Target, acetylglutamate kinase from Bacillota: MGNSLKPFYGDSTAKTYSNLIKEHLTIAADLVKAAKAGDKKSAADAEKRWYSNADEIVEFLSRINPYLSKEEFRKMFYEHLALTKSEALSILNQDYKSGIQVFDKIEREALEMADAITDGVIKQFPQLF

Starting minibinder: MALEELLERAAERGGSDPAEVVEKYERLQKAIRREFFEELRKYMPDLGLSPEQLEARAERFFA

Computed backbone of the complex, before any changes:
Amino acid sequence: MGNSLKPFYGDSTAKTYSNLIKEHLTIAADLVKAAKAGDKKSAADAEKRWYSNADEIVEFLSRINPYLSKEEFRKMFYEHLALTKSEALSILNQDYKSGIQVFDKIEREALEMADAITDGVIKQFPQLF
Amino acid sequence: MALEELLERAAERGGSDPAEVVEKYERLQKAIRREFFEELRKYMPDLGLSPEQLEARAERFFA
């Protein structure tokens, strides 16, 4: 993730973003693994790291793109994290009907976040279009 | 909103073909949406979805 940003911000910035997203996915995997094992302490620790990583992503994106609203994007990302946790719990409880419904919401929110980034890039670099 | 604003700015600059502006916008939008979908796809195998259901969800991202 991040290849789409290279033409606008360069390779180094795109790599930094990609590394933050890679950390995000690694922490998400840690959270699911701990929840599967019934290890509530490790799950709580992973969730805390997960939100800290989300804050880093929000700060990074809003720093490189002043047209991206930091607080609006943070709200979308926090909702994404809460929905993803709910999804993981639905799967662990074998409630796949609820899991599919939650995932529908996750997909809609992911589109909103993707489009928010697109809008920010367009506003910052209209001359490249 | 963003596409219409982009087209207005391009018209003010002059020299930009509106069709090229739309194409570049759509290419970026689709690329960023695809990157988000590929990240979400990593969670989908645990839902027990069929290949047909997975394909339908991909189409929703690009509809």
């Amino acid at each position: 993730m991040g290849n789409s940003l290279k033409p606008f911000y360069g390779d180094s910035t795109a790599k930094t973003y990609s590394n933050l997203i890679k950390e995000h996915l690694t922490i998400a995997a840690d959270l699911v693994k701990a929840a599967k094992a019934g290890d509530k302490k490790s799950a709580a620790d992973a969730e805390k790291r997960w939100y800290s990583n989300a804050d880093e992503i929000v700060e990074f994106l809003s720093r490189i793109n002043p047209y991206l609203s930091k607080e609006e994007f943070r709200k979308m990302f926090y909702e994404h994290l809460a929905l993803t946790k709910s999804e993981a719990l639905s799967i662990l409880n074998q409630d796949y009907k609820s899991g599919i419904q939650v995932f529908d919401k996750i997909e809609r929110e992911a589109l909103e976040m993707a489009d928010a980034i697109t809008d920010g890039v367009i506003k910052q670099f209209p001359q490249l279009f | 909103m963003a596409l219409e604003e982009l087209l207005e700015r391009a018209a003010e600059r002059g020299g930009s073909d509106p069709a090229e502006v739309v194409e570049k916008y759509e290419r970026l939008q689709k690329a960023i949406r695809r990157e988000f979908f590929e990240e979400l796809r990593k969670y989908m195998p645990d839902l027990g979805l069929s290949p047909e259901q997975l394909e339908a969800r991909a189409e929703r991202f690009f509809a």

All structures and binding outcomes here were computed rather than measured, and reflect how a predictive model scored each variant's interface.

Glu5Gln + Met44Leu was predicted to be neutral relative to the starting design, which remained the baseline. Binder position 5 only grazed target Lys123 with or without its charge. On the binder's second helix, leucine lay against target Phe103 as methionine had, one hydrophobic side chain standing in for another.

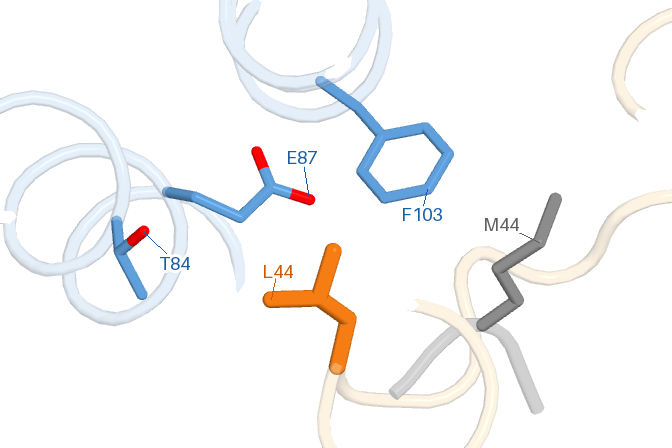
Met44Leu with the old binder overlaid on the new pose, showing the old side chain in gray, the new in orange, and target Thr84, Glu87 and Phe103 in blue. Only one of the repeated predictions is pictured each time, with dashes for its possible hydrogen bonds; the text counts only contacts that most of the models share.

Phe36Asn gave a poorer predicted binder. The ring, midway along helix 2, had nestled among target Met1, Ala110, Met113, Ala114 and Ile117. Asparagine offered only a hydrogen bond to the Ala110 backbone, probably a poor exchange for covering this hydrophobic patch.

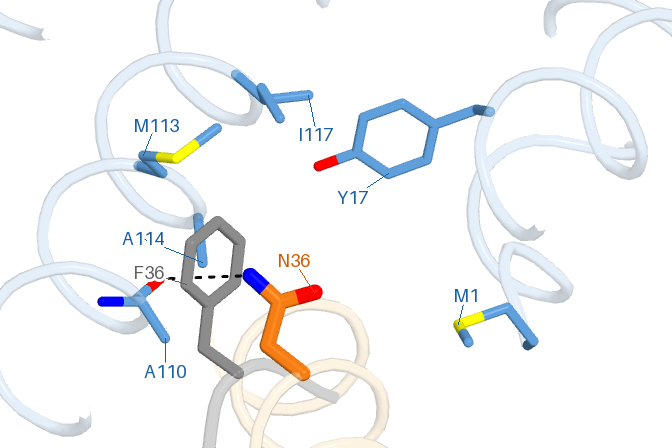
Phe36Asn with target Met1, Ala110, Met113, Ala114 and Ile117.

Met1Trp + Leu40Tyr was expected to reduce affinity. Neither residue at binder position 1 made a lasting contact. Leu40 on helix 2 had touched target Ile106, Glu107 and Ala110, whereas tyrosine kept only Ile106, and binder Leu47 lost target Phe103. The larger ring may have fitted badly, though it was not tested alone.

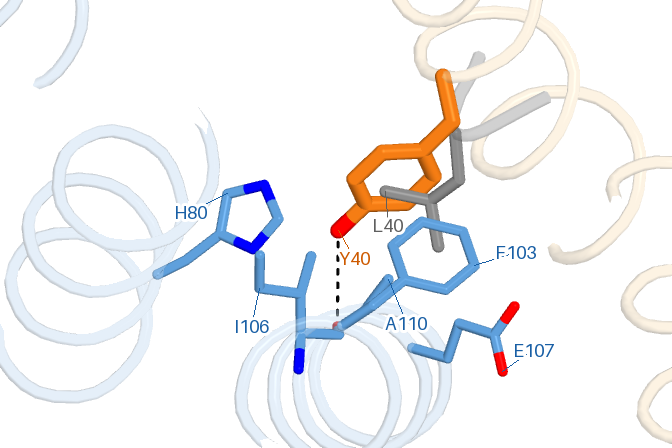
Leu40Tyr with target Phe103, Ile106, Glu107 and Ala110.

Arg57Pro was predicted to be deleterious. From helix 3, arginine had rested on target Phe103 and formed salt bridges with Asp104 and Glu107. Proline hardly reached this acidic patch, and may also have disturbed the helix.

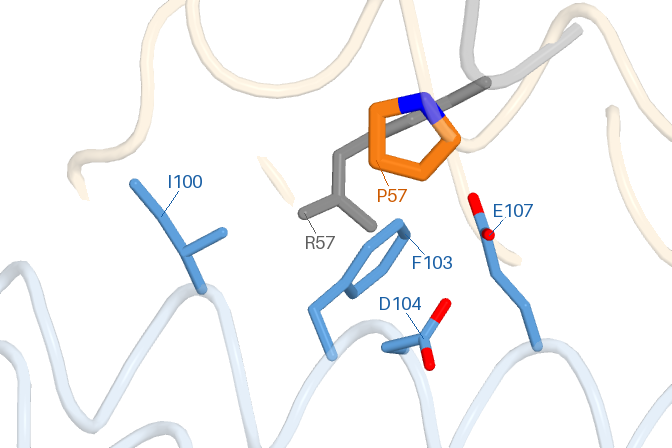
Arg57Pro beside target Phe103, Asp104 and Glu107.

Leu28Trp + Glu35Leu + Leu49Trp was far less likely to bind, by the model, and could not be placed reliably. In the baseline, binder Leu28 sat among target Phe8, Thr118, Val121 and Phe129, binder Glu35 hydrogen-bonded to target Gly2, Asn3 and Ser4, and binder Leu49 touched target Ile100. Crowding and lost hydrogen bonds were both plausible causes.

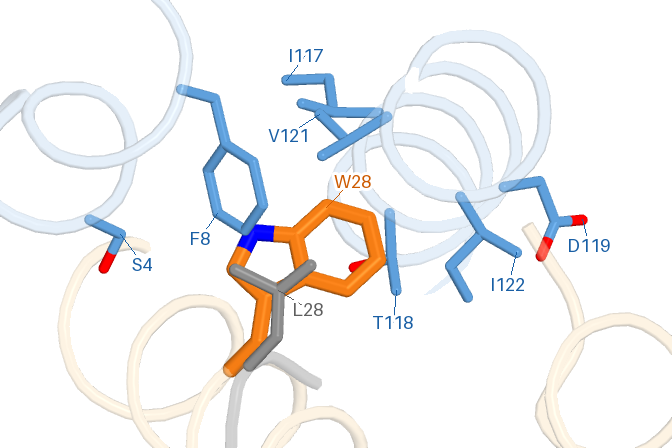
Leu28Trp overlaid on the earlier pose, with target Phe8, Thr118 and Val121.

Leu40His + Arg57Met + Arg60Gln was inferior by the score, and its pose was uncertain. It put a polar ring at a hydrophobic position and removed both helix 3 arginines that had paired with target Asp104 and Glu107. Either could have contributed.

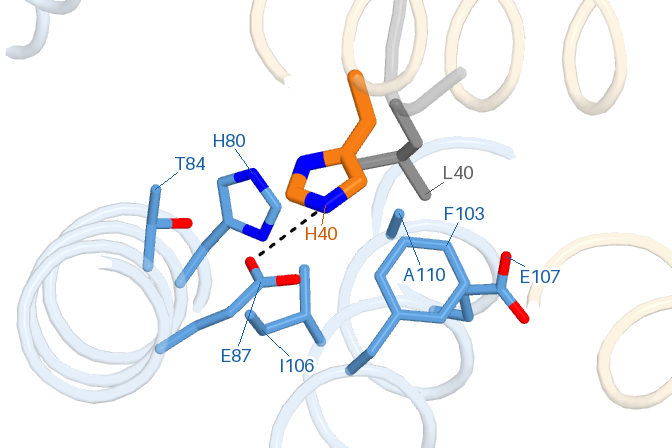
Leu40His near target Phe103, Ile106, Glu107 and Ala110.

Glu23Ala + Glu39Val left predicted binding about the same and was not kept. Position 23 on binder helix 2 had no stable contact either way. At position 39, valine retained target Met1 and traded Ile21 for Leu25, suggesting that the charge was dispensable.

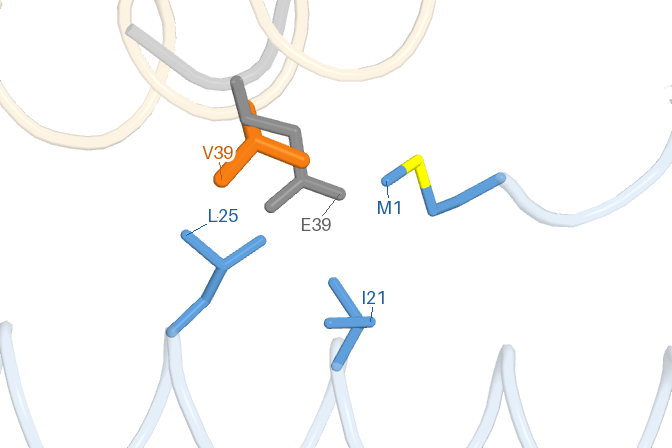
Glu39Val with target Met1, Ile21 and Leu25.

Glu39Tyr was neutral by the score, so the baseline stood. Where glutamate had touched target Met1 and Ile21, tyrosine reached Met1, His24, Leu25 and His80, hydrogen-bonding to both histidines. The contacts did not explain why these additions brought no gain.

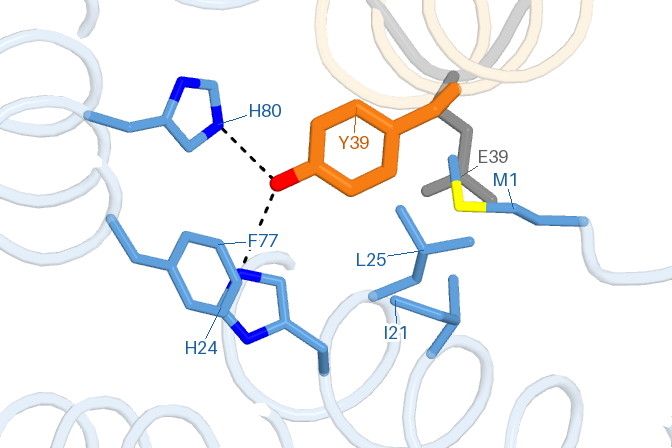
Glu39Tyr with target Met1, His24, Leu25 and His80.

Leu6Tyr + Gln29Thr was a far poorer predicted binder, with no dependable placement. Leu6 on binder helix 1 had lain against target Ile122, Pro126 and Phe129, while binder Gln29 only brushed target Asp115 and Thr118. Tyrosine may have been too bulky, or the branched threonine may have weakened helix 2.

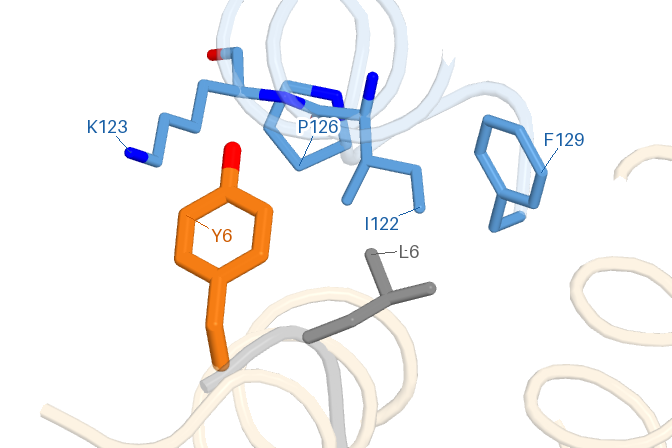
Leu6Tyr overlaid on the earlier pose, with target Ile122, Lys123, Pro126 and Phe129.

Gly14Ser was predicted to be beneficial and became the baseline. Glycine at the end of helix 1 had made no lasting contact, but serine met target Gln127 and Phe129. Binder Ala10 gained target Ile122 and Pro126, while binder Leu6 left target Pro126 and Phe129 for Lys123. The small side chain appeared to reseat the helix against the target's C-terminal end.

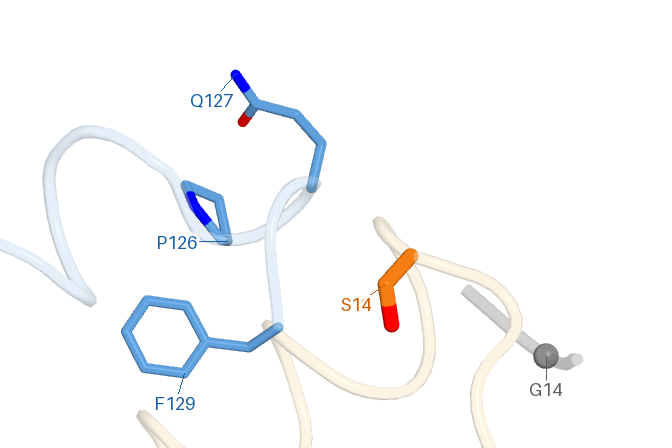
Gly14Ser with target Pro126, Gln127 and Phe129, the old binder overlaid on the new pose.

Leu6Met + Leu47Phe was expected to enhance affinity, and both changes were carried forward. Methionine kept leucine's contacts with target Asp119, Ile122 and Lys123. At the end of binder helix 2, Leu47 had touched target Glu87 and Phe103. Phenylalanine reached Ala29, Val32, Val102, Phe103 and Ile106, and formed a backbone hydrogen bond with target Ile100. Better filling of this hydrophobic pocket was a plausible explanation, although neither change was isolated.

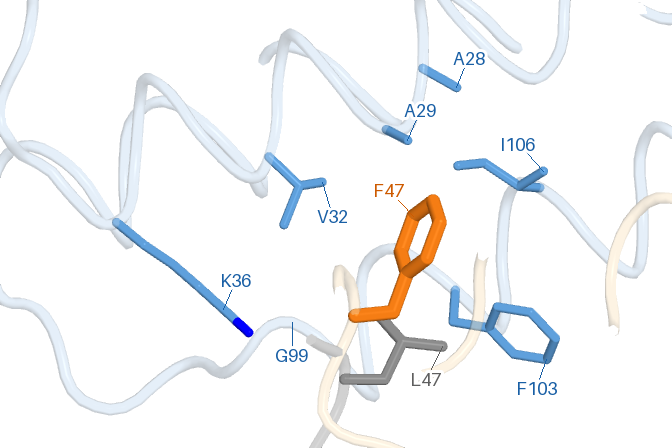
Leu47Phe among target Ala29, Val32, Phe103 and Ile106.

Ser16Asn + Gln53Glu + Phe61Leu was superior by the score and replaced the baseline. In the binder's loop, Asn16 preserved serine's hydrogen bond to the target Phe129 backbone and also leaned against that residue. On helix 3, position 53 lost a faint contact with target Ile100, and Leu61 kept target Leu111 while giving up Glu107 and Ala110. Binder Tyr25 also gained Phe129, so closer enclosure of that target residue may have helped.

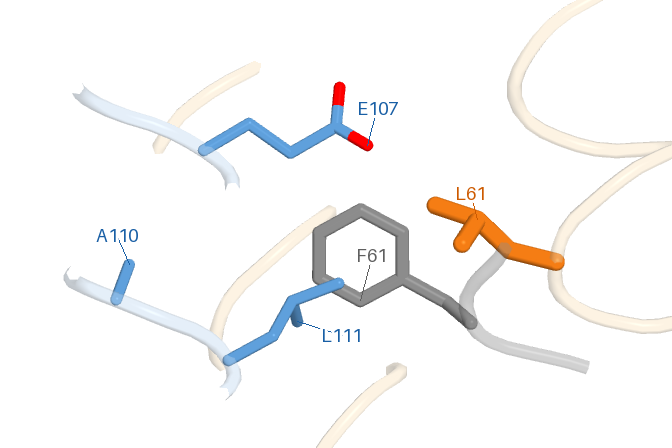
Phe61Leu beside target Glu107, Ala110 and Leu111.

Arg9Phe made binding less likely, by the model. The helix 1 arginine had hydrogen-bonded to target Tyr67 and the backbone of Lys123. Phenylalanine could donate neither bond, and its contact with target Pro126 apparently did not compensate.

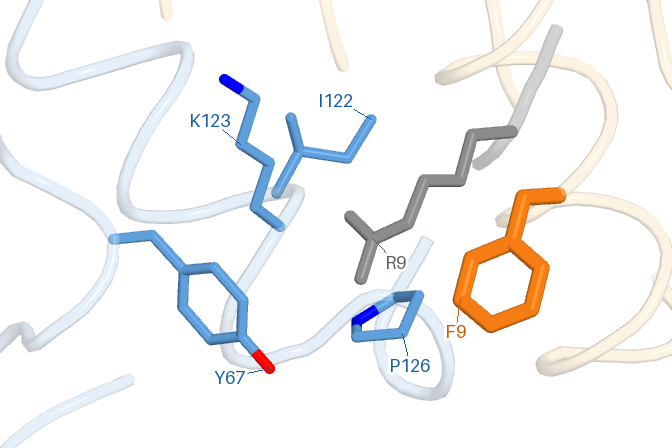
Arg9Phe with target Tyr67, Lys123 and Pro126.

Arg13Ala + Val21Ala was predicted to be deleterious. Binder Ala13 still touched target Pro126 and added Gln127, but shortening Val21 on helix 2 nearly removed its contact with target Phe129. Looser packing there was one possible cause, as was the loss of binder Arg9's hydrogen bond to target Tyr67.

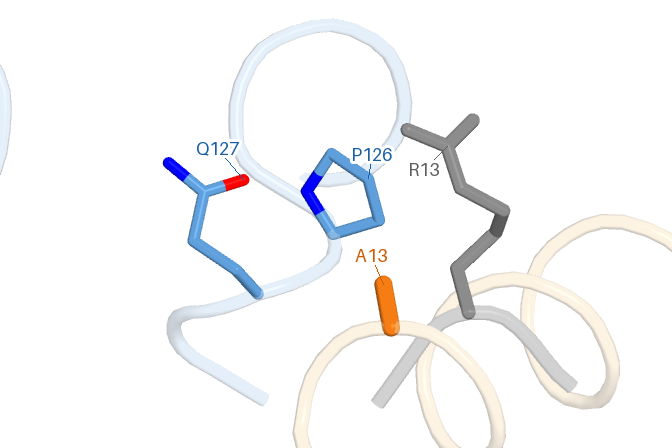
Arg13Ala next to target Pro126 and Gln127.

Arg13Ala + Glu39Ala + Tyr43Gln scored about level with the baseline and was not adopted. Binder Ala13 again touched target Pro126 and Gln127. Position 39 lost target Lys22 and most of its contact with Leu25, while position 43 exchanged target Thr26 and Ala29 for Leu25 and Ala28. Tolerance of Arg13Ala here pointed to Val21Ala as the previous variant's liability, without proving it.

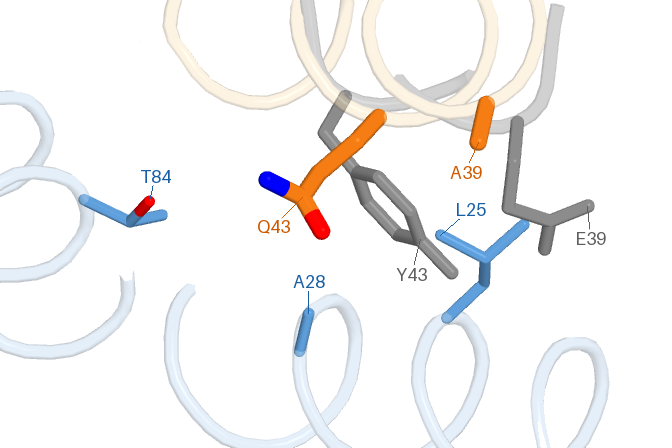
Tyr43Gln and Glu39Ala with target Leu25, Ala28 and Thr84, the old binder overlaid on the new pose.

Arg33Leu + Glu35Val + Phe47His was expected to reduce affinity sharply, and no trustworthy pose emerged. The changes removed a salt bridge to target Asp115, took away the carboxylate that bonded to target Gly2 and Ser4, and made the ring facing target Val32 and Phe103 more polar. Their separate costs could not be resolved.

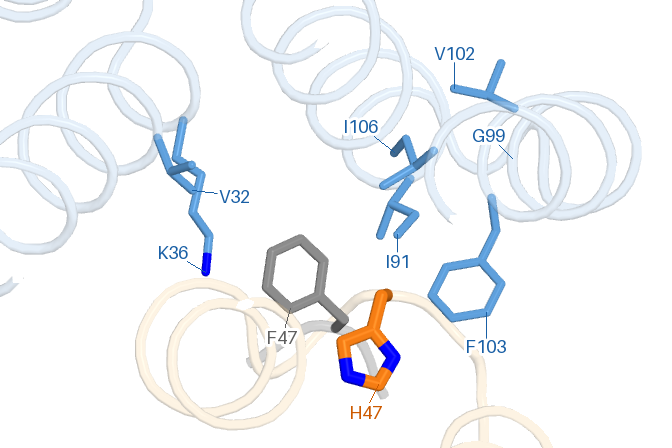
Phe47His with target Val32, Gly99, Val102 and Phe103.

Tyr43Gln + Ser50Pro was predicted to be neutral, leaving the baseline unchanged. Glutamine gave up tyrosine's hydrogen bond to target Thr26 and its contact with Ala29, settling against Ala28. Binder loop position 50 made no steady contact in either form. The ring at position 43 again seemed optional.

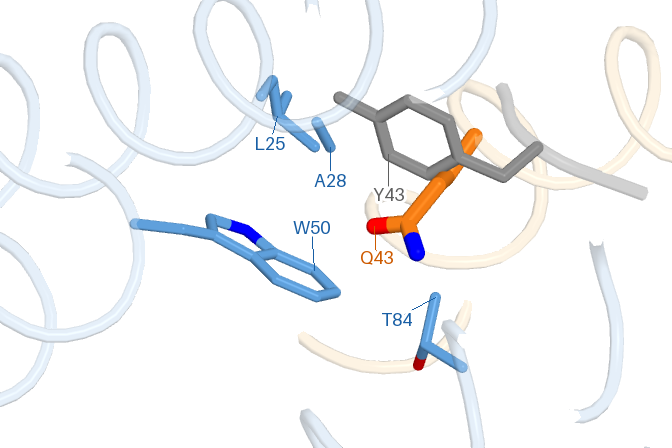
Tyr43Gln with target Leu25, Ala28, Trp50 and Thr84, the old binder overlaid on the new pose.

Ser14Trp + Gln29Leu + Ile32Tyr was far inferior by the score, and its position on the target was unresolved. In the baseline, binder Ser14 had met target Gln127, Gln29 had met target Asp115, and Ile32 had fitted against target Ala114 and Thr118. The large rings may not have had room, and leucine probably suited an acidic neighbor less well.

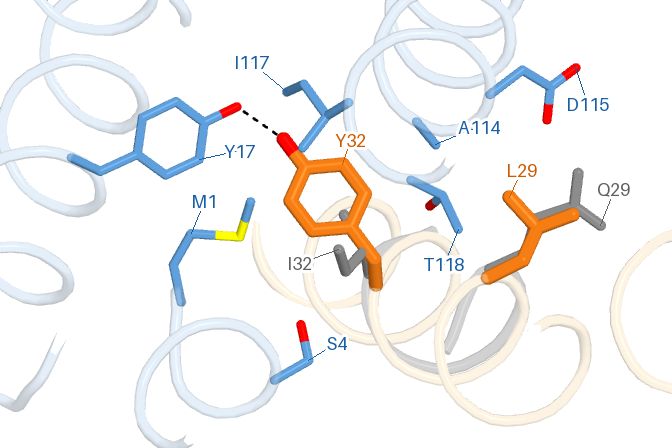
Ile32Tyr and Gln29Leu with target Ala114, Asp115, Ile117 and Thr118.

The best design carried Leu6Met + Gly14Ser + Ser16Asn + Leu47Phe + Gln53Glu + Phe61Leu. It was a far better predicted binder than the start, with a confidently modelled interface.

Final sequence: MALEEMLERAAERSGNDPAEVVEKYERLQKAIRREFFEELRKYMPDFGLSPEELEARAERLFA

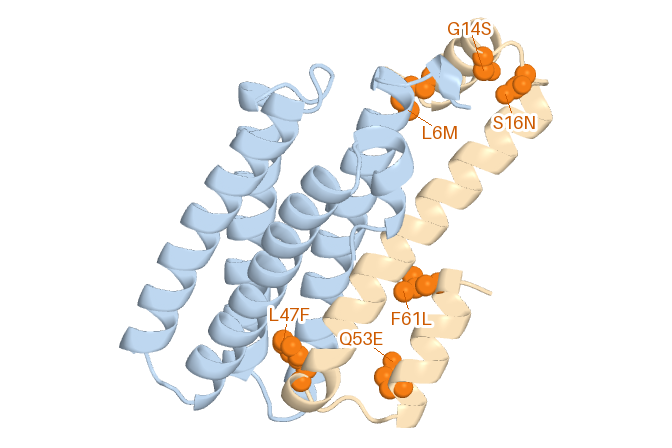
The final complex, with the target in pale blue, the binder in pale orange and the side chains that differ from the start as orange spheres.

Against this target, the predictions favored a hydrophobic face along binder helix 2, made of Leu28, Ile32, Phe36, Leu40 and Phe47. The two rings covered the target patch around Ala110 and the pocket between Val32 and Phe103. At the target's C-terminal end, they favored a small serine at binder position 14, with Asn16, Val21 and Tyr25 gathered around target Phe129. Polar anchors flanked this packing: binder Arg9 donated hydrogen bonds, Glu35 accepted them from the target's N-terminus, and Arg33, Arg57 and Arg60 paired with the target's acidic side chains. Single changes directly supported binder Arg9, Ser14, Phe36 and Arg57, while the rest was inferred from contacts and combined changes.

Binder positions 39, 43 and 44 tolerated the substitutions tried, and extra contacts alone did not ensure a predicted gain. The model disfavored variants that made the main hydrophobic positions polar, stripped away the polar anchors, put proline within helix 3, or brought large aromatic rings to positions 6, 14, 28, 32 or 40, although those rings were only tested alongside other changes.